# Mutating a minibinder against the glutamine synthetase beta-grasp domain

The target is the GS beta-grasp domain of glutamine synthetase from Panulirus argus.

Target sequence: CQAMYIWVDGTGENLRSKTRTLNFTPKSPSELPIWNFDGSSTGQAERSNSDVYLYPVAVYRDPFRLGNNKLVLCETYKYNK

Starting minibinder sequence: SAKMQFARDLLTMLSNAGTNFKKGEKAMERIISALRDTLSKSDAKELRDAFRAFAKNNTKATQDRLIAAMKVAARKMGFKKFEVFQ

The predicted pose of the binder on its target:
Amino acid sequence: CQAMYIWVDGTGENLRSKTRTLNFTPKSPSELPIWNFDGSSTGQAERSNSDVYLYPVAVYRDPFRLGNNKLVLCETYKYNK
Amino acid sequence: SAKMQFARDLLTMLSNAGTNFKKGEKAMERIISALRDTLSKSDAKELRDAFRAFAKNNTKATQDRLIAAMKVAARKMGFKKFEVFQ
């Protein structure tokens, strides 16, 4: 299963996506792993521990890839408070 | 947030176009309603036309047409980059 994680980035200026391969077909957002990425890949390399966490909140069938592939809407959280 | 609700409605519209047209169309109309002050009548018509074409026949051409209309709507919602679906 190709799961496209989709989120609004921290500035609110971009709709972004990142695809991961899962060895199972998720049926609800609770079955999907929380995913993170290093904020440095978005040009925010000024702080250590700048990870951004993607929390799945909704799962949809992917109408472009079809099959068991999914679109995953995520909320984002930064590790710092 | 308004941008998060836009993303939710966008995905609802897309995912349901072929299997639950009324649900997809309703999500599309929520997008257009949210942009009533910024999306031109012609851009709204194109989004509707692109969605209906995609719902009727899911091909590369109808996909590309709908993605293009979605990018216009995203720009009017305030997104600078639309980095989904390629």

All structures and effects here come from computational prediction, and none is measured in an assay.

## Mutant 1: E83L/V84I

E83L/V84I, in the binder's C-terminal loop, is predicted to stabilize the complex relative to the starting design. Binder Glu83 forms a salt bridge with target Arg16. Leu83 rests against that arginine instead and keeps the backbone hydrogen bonds to target Leu15 and Ser17. Ile84, like the valine before it, contacts target Ile6, Leu15, Arg16 and Ser17.

Extra nonpolar surface along this target strand may be worth more than the salt bridge, though neither mutation is tested alone. This mutant becomes the template, the design on which further mutations are made and against which they are judged.

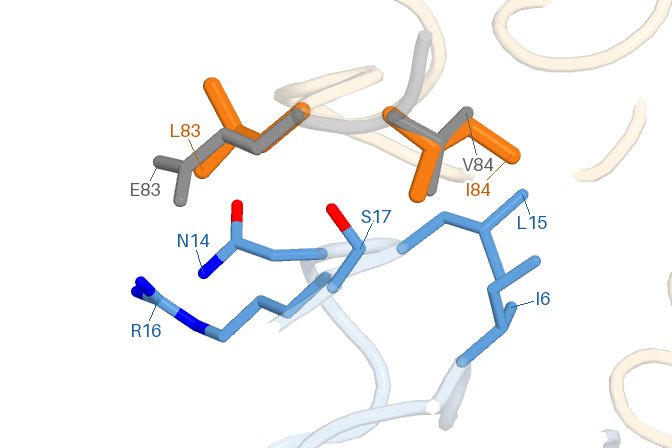
E83L and V84I beside target Ile6, Asn14, Leu15, Arg16 and Ser17, with old side chains in gray, new ones in orange and target residues in blue. Here and below, any dashes link polar atoms that lie close in one sampled model; the description keeps to bonds found in a majority of the models.

## Mutant 2: Q63R

Q63R, in helix 4, leaves predicted stability about the same. Binder Gln63 lies against target Phe64, and Arg63 keeps that contact while adding a hydrogen bond to the Phe64 backbone. Binder Met4 also picks up target Val8. The new bond may do little more than replace bonds to water. The template stays as it is.

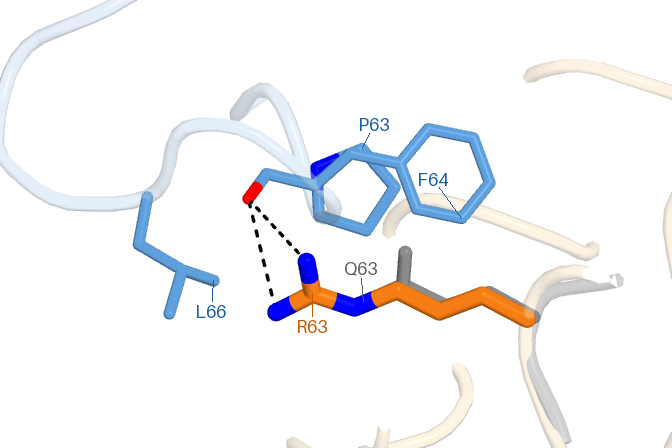
Q63R with target Pro63, Phe64 and Leu66.

## Mutant 3: I67M/L83Q

The pair I67M/L83Q is predicted to destabilize the complex. In helix 4, binder Ile67 touches target Phe64, whereas Met67 finds no lasting partner, and binder Phe54 loses target Pro63. Gln83 still lies along target Arg16 and even adds a backbone-to-backbone hydrogen bond with Ser17.

Thinner packing around the target's Pro63–Phe64 loop could explain the loss, as could a polar side chain at position 83. Neither mutation is kept.

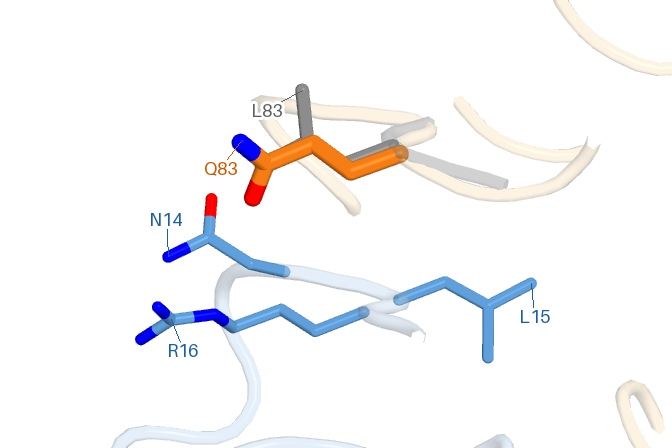
L83Q with target Asn14, Leu15 and Arg16.

## Mutant 4: D9N/V72T

With D9N/V72T, the prediction is essentially unchanged. Binder positions 9, in helix 1, and 72, in helix 4, have no persistent contact with the target before or after mutation. Elsewhere, binder Thr19 and the Ser15 backbone gain hydrogen bonds to target Arg61, while binder Ile67 slips off target Phe64. These shifts either cancel or matter little, and the template is retained.

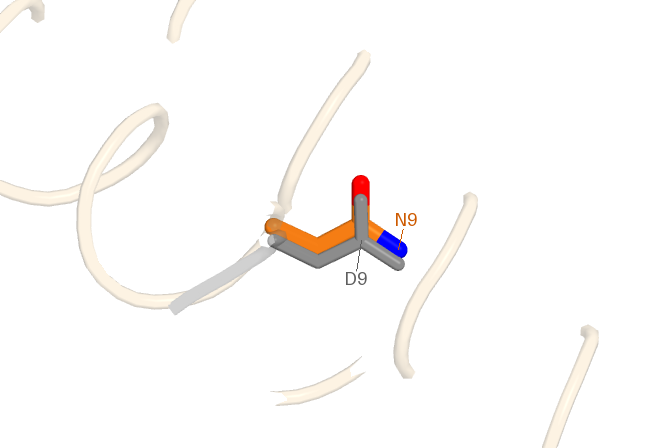
D9N, with no target residue near enough to be drawn.

## Mutant 5: T12I/L14P

T12I/L14P, in helix 1, is predicted to neither stabilize nor destabilize the complex. Binder Thr12 only grazes target Tyr60, and Ile12 settles against the ring. Pro14 keeps the leucine's contact with target Phe64 and adds Pro63. Among other shifts, binder Arg8 gains a hydrogen bond to target Tyr60, while binder Ser15 loses that tyrosine and Phe85 loses target Met4.

Proline lacks the backbone NH that a helix uses for hydrogen bonding, so its cost may offset the added packing. The mutant is set aside.

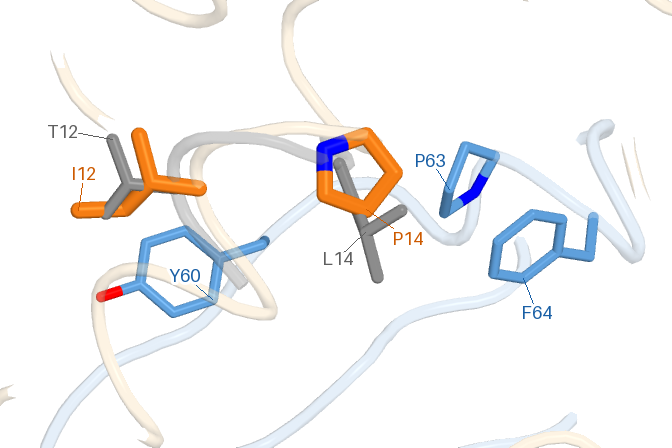
T12I and L14P with target Tyr60, Pro63 and Phe64.

## Mutant 6: A7V/G18N/S42D/Q63R

A slight stabilization is predicted for A7V/G18N/S42D/Q63R. In helix 1, binder Ala7 hardly reaches target Leu15 and Leu73, and the larger Val7 meets both. Binder positions 18, in a loop, and 42, in helix 3, make no sustained target contact with either residue. Arg63 lies against target Phe64, as the glutamine does.

Q63R alone is neutral in mutant 2, so filling the hydrophobic gap at position 7 is a plausible explanation, but that mutation is not isolated. All four enter the template.

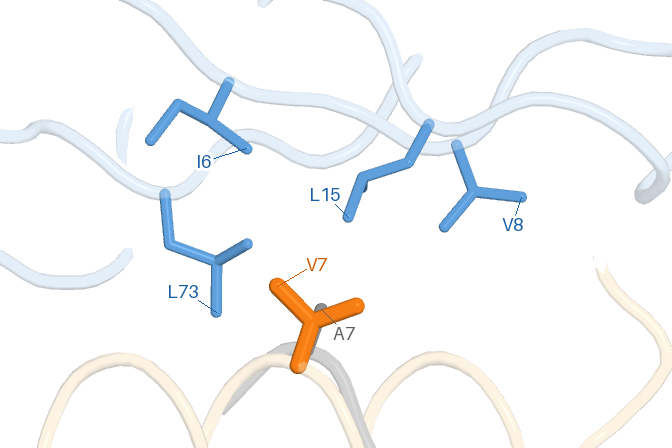
A7V with target Ile6, Val8, Leu15 and Leu73.

## Mutant 7: T12E/K26R

T12E/K26R has no appreciable effect on predicted stability. Binder Glu12 skims target Tyr60 just as the threonine does, and position 26, in helix 2, engages the target with neither lysine nor arginine. Binder Thr19 gains contact with target Arg61, and Arg63 bonds to the target Phe64 backbone, without evident benefit. Both mutated sites appear peripheral, and the template stands.

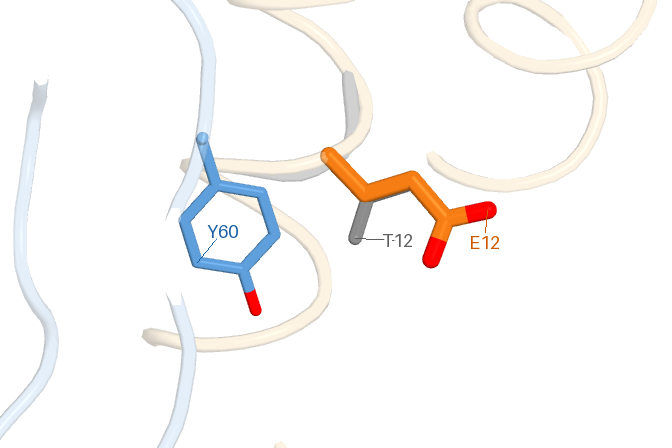
T12E with target Tyr60.

## Mutant 8: V7A/L14V/N18G/A27S

The complex is predicted to be about as stable with V7A/L14V/N18G/A27S as with the template. Returning to Ala7 gives up close contact with target Leu15 and Leu73, while binder Val14 reaches target Pro63 as well as Phe64. Binder positions 18 and 27 stay out of steady contact.

Either Val14 and the hydrogen bonds gained at binder Arg63 and Leu83 compensate, or Val7 contributes little. These mutations are not carried forward.

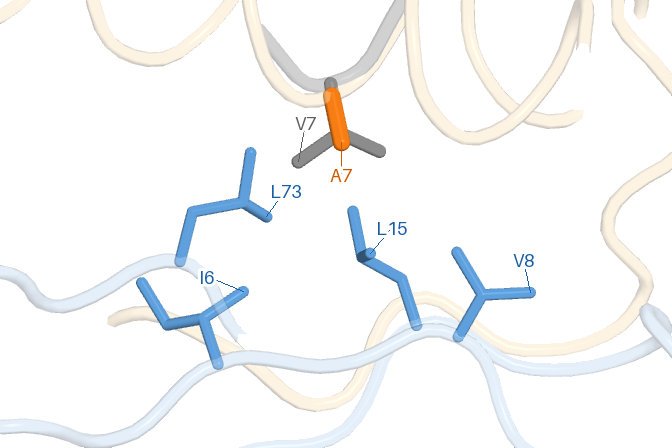
V7A with target Ile6, Val8, Leu15 and Leu73.

## Mutant 9: I84T

On its own, I84T is predicted to stabilize the complex slightly. Binder Ile84 covers target Ile6, Leu15, Arg16 and Ser17, whereas Thr84 merely brushes target Met4. Neighbouring Leu83 takes over the contact with target Ile6 and loses its backbone hydrogen bond to Leu15. Binder Arg63 gains a bond to the target Phe64 backbone, and Lys81 comes near the like-charged target Arg16.

These contacts do not clearly explain the gain. One possibility is that the tail sits more comfortably with Leu83 on the hydrophobic patch. Thr84 joins the template.

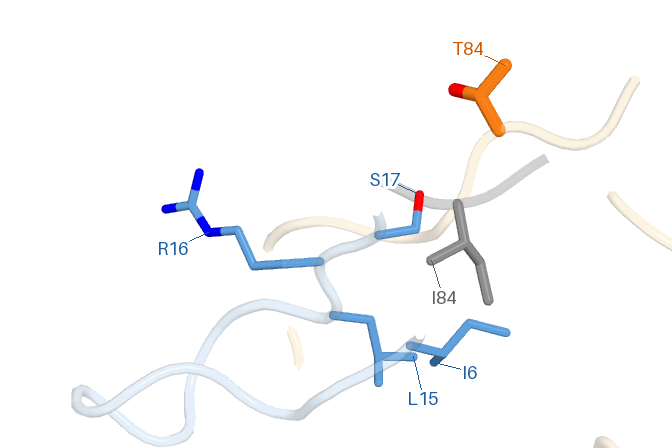
I84T with target Ile6, Leu15, Arg16 and Ser17.

## Mutant 10: L14E/F79V

L14E/F79V is predicted to destabilize the complex strongly. Binder Phe79, in the C-terminal loop, spans target Val8, Glu13, Asn14 and Leu15, and the smaller Val79 makes only glancing contacts. Glu14 touches target Pro63 and Phe64, but brings a charge to a nonpolar site. Binder Val7 also loses target Leu73.

Losing the aromatic ring and shielding a carboxylate from water could both be costly, and their shares cannot be separated. The mutant is dropped.

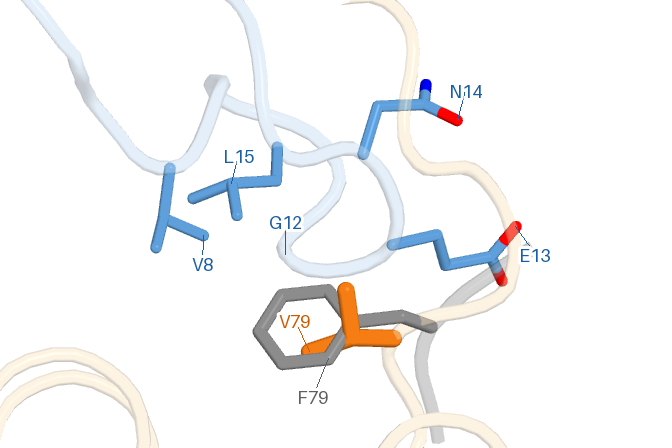
F79V with target Val8, Gly12, Glu13, Asn14 and Leu15.

## Mutant 11: L83N

For L83N, the prediction is a destabilized complex. Binder Leu83 sits against target Ile6, Leu15 and Arg16, and Asn83 holds none of them. Thr84 moves in to touch target Ile6 and bond to the Leu15 backbone, but binder Val7, Ile67 and Phe79 lose target Leu73, Phe64 and Leu15, respectively.

Asparagine is close to leucine in size, so this single mutation suggests that hydrophobic character matters here, consistent with mutants 1 and 3. Leu83 stays.

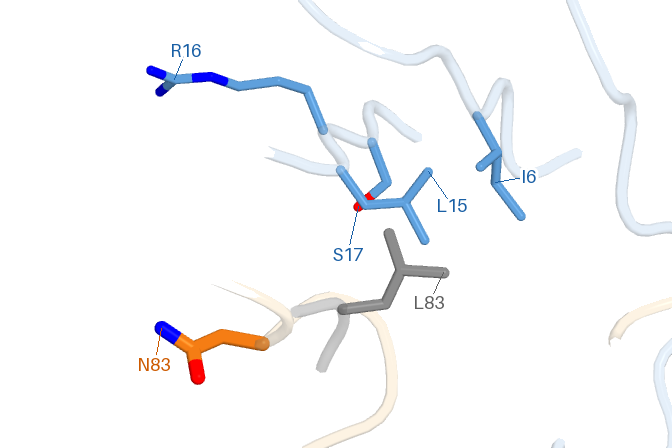
L83N with target Ile6, Leu15, Arg16 and Ser17.

## Mutant 12: R63L/F85W

A large destabilization is predicted for R63L/F85W. Binder Leu63 still touches target Phe64 but cannot make the arginine's side-chain hydrogen bond. Near the C-terminus, Trp85 keeps the phenylalanine's contacts with target Met4, Phe64 and Leu71 and adds a hydrogen bond to Asp62. However, binder Leu14 loses target Phe64, and Phe54 loses both Pro63 and Phe64.

The bulkier indole may disturb the cluster around this target loop, although R63L could also contribute. The template keeps Arg63 and Phe85.

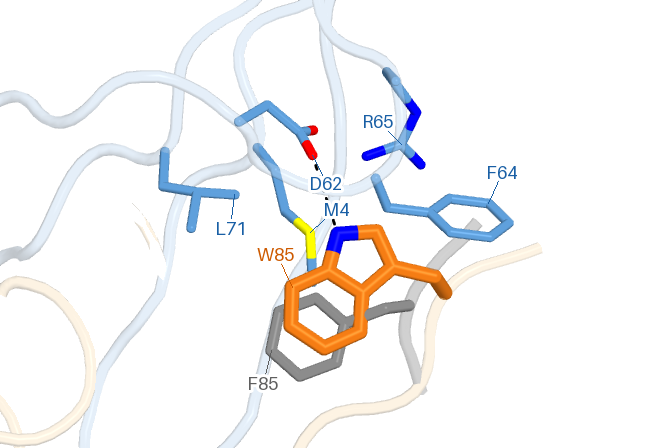
F85W with target Met4, Asp62, Phe64, Arg65 and Leu71.

## Mutant 13: K3S/T12W/L14V/K81Y

Together, K3S/T12W/L14V/K81Y are predicted to destabilize the complex. Binder Lys3, in helix 1, hydrogen-bonds to the backbone of target Gly12, which the short Ser3 scarcely reaches. Tyr81 keeps the backbone pairing with target Leu15 but loses a hydrogen bond to Asn14, and adjacent Lys80 loses its salt bridge with target Glu13. Trp12 and Val14 gain packing on target Tyr60 and Pro63, respectively.

Val14 also appears in the neutral mutant 8, so a looser hold on the target's Gly12–Asn14 loop seems the likelier cause. None of the four is adopted.

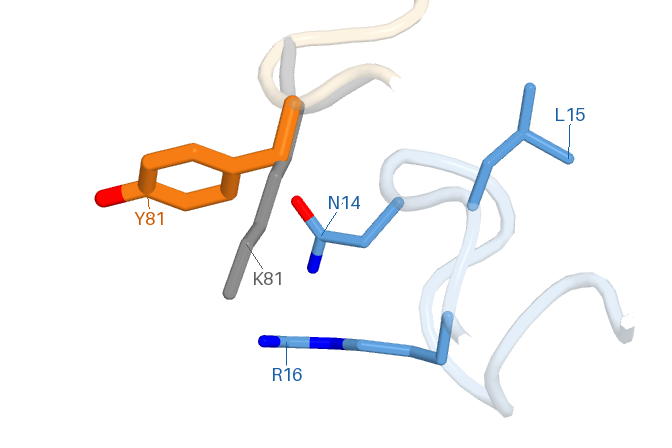
K81Y with target Asn14, Leu15 and Arg16.

## Mutant 14: F54L/T84W

F54L/T84W greatly destabilizes the predicted complex. Binder Phe54, in helix 3, leans on target Pro63 and Phe64, and Leu54 loses both. Trp84 spreads over target Met4, Ile6, Leu15 and Leu71, while binder Leu11 trades target Ile6 for Leu71 and Arg63 loses its bond to the Phe64 backbone.

The tryptophan's new contacts may fail to repay the loss of Phe54, or its bulk may itself displace useful packing. The template is unchanged.

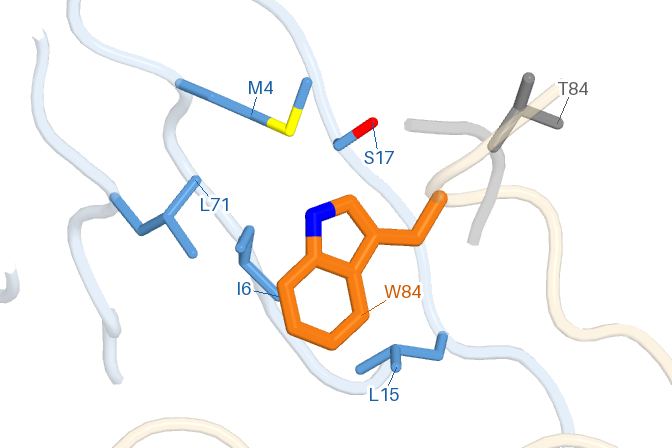
T84W with target Met4, Ile6, Leu15, Ser17 and Leu71.

## The resulting design

The best design is mutant 9, which carries A7V/G18N/S42D/Q63R/E83L/V84T relative to the start. Its modelled interface is confident, and its complex is predicted to be far more stable than the starting one.

Final sequence: SAKMQFVRDLLTMLSNANTNFKKGEKAMERIISALRDTLSKDDAKELRDAFRAFAKNNTKATRDRLIAAMKVAARKMGFKKFLTFQ

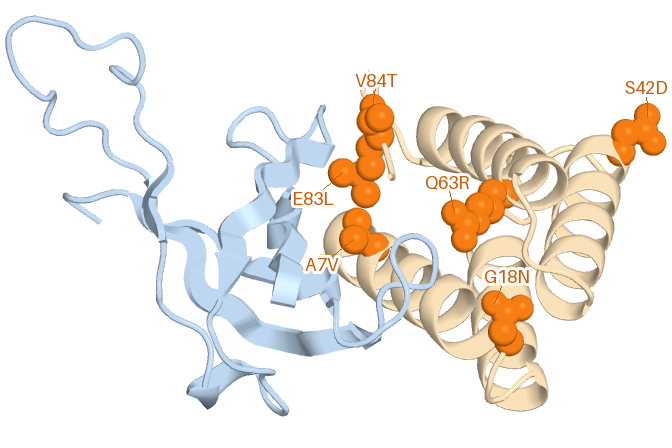
The whole final complex, with the target in pale blue, the binder in pale orange and side chains that differ from the start as orange spheres.

## What this target wants from a binder

The predictions favor nonpolar cover for the target's strands. Binder Leu83, over target Ile6, Leu15 and Arg16, has the most direct support. Leu11, which is never mutated, covers target Ile6, Tyr60 and Leu73, and Val7 may add a little. Position 84 needs no extensive contact, and threonine is slightly preferred to isoleucine.

They also favor enclosing target Phe64 with binder Leu14, Phe54, Arg63, Ile67 and Phe85, although positions 14 and 63 tolerate some variation. At the target's Gly12–Leu15 stretch, the favored arrangement has aromatic Phe79, a long hydrogen-bond donor at Lys3, backbone pairing through Lys80 and Lys81, and a salt bridge from Lys80 to target Glu13.

The predictions argue against polar residues at binder position 83. On the less certain evidence of combined mutations, they also disfavor smaller residues at 54 or 79, a negative charge at 14, and tryptophan at 84 or 85. Mutants that add contacts while losing packing on either target loop bring no predicted gain.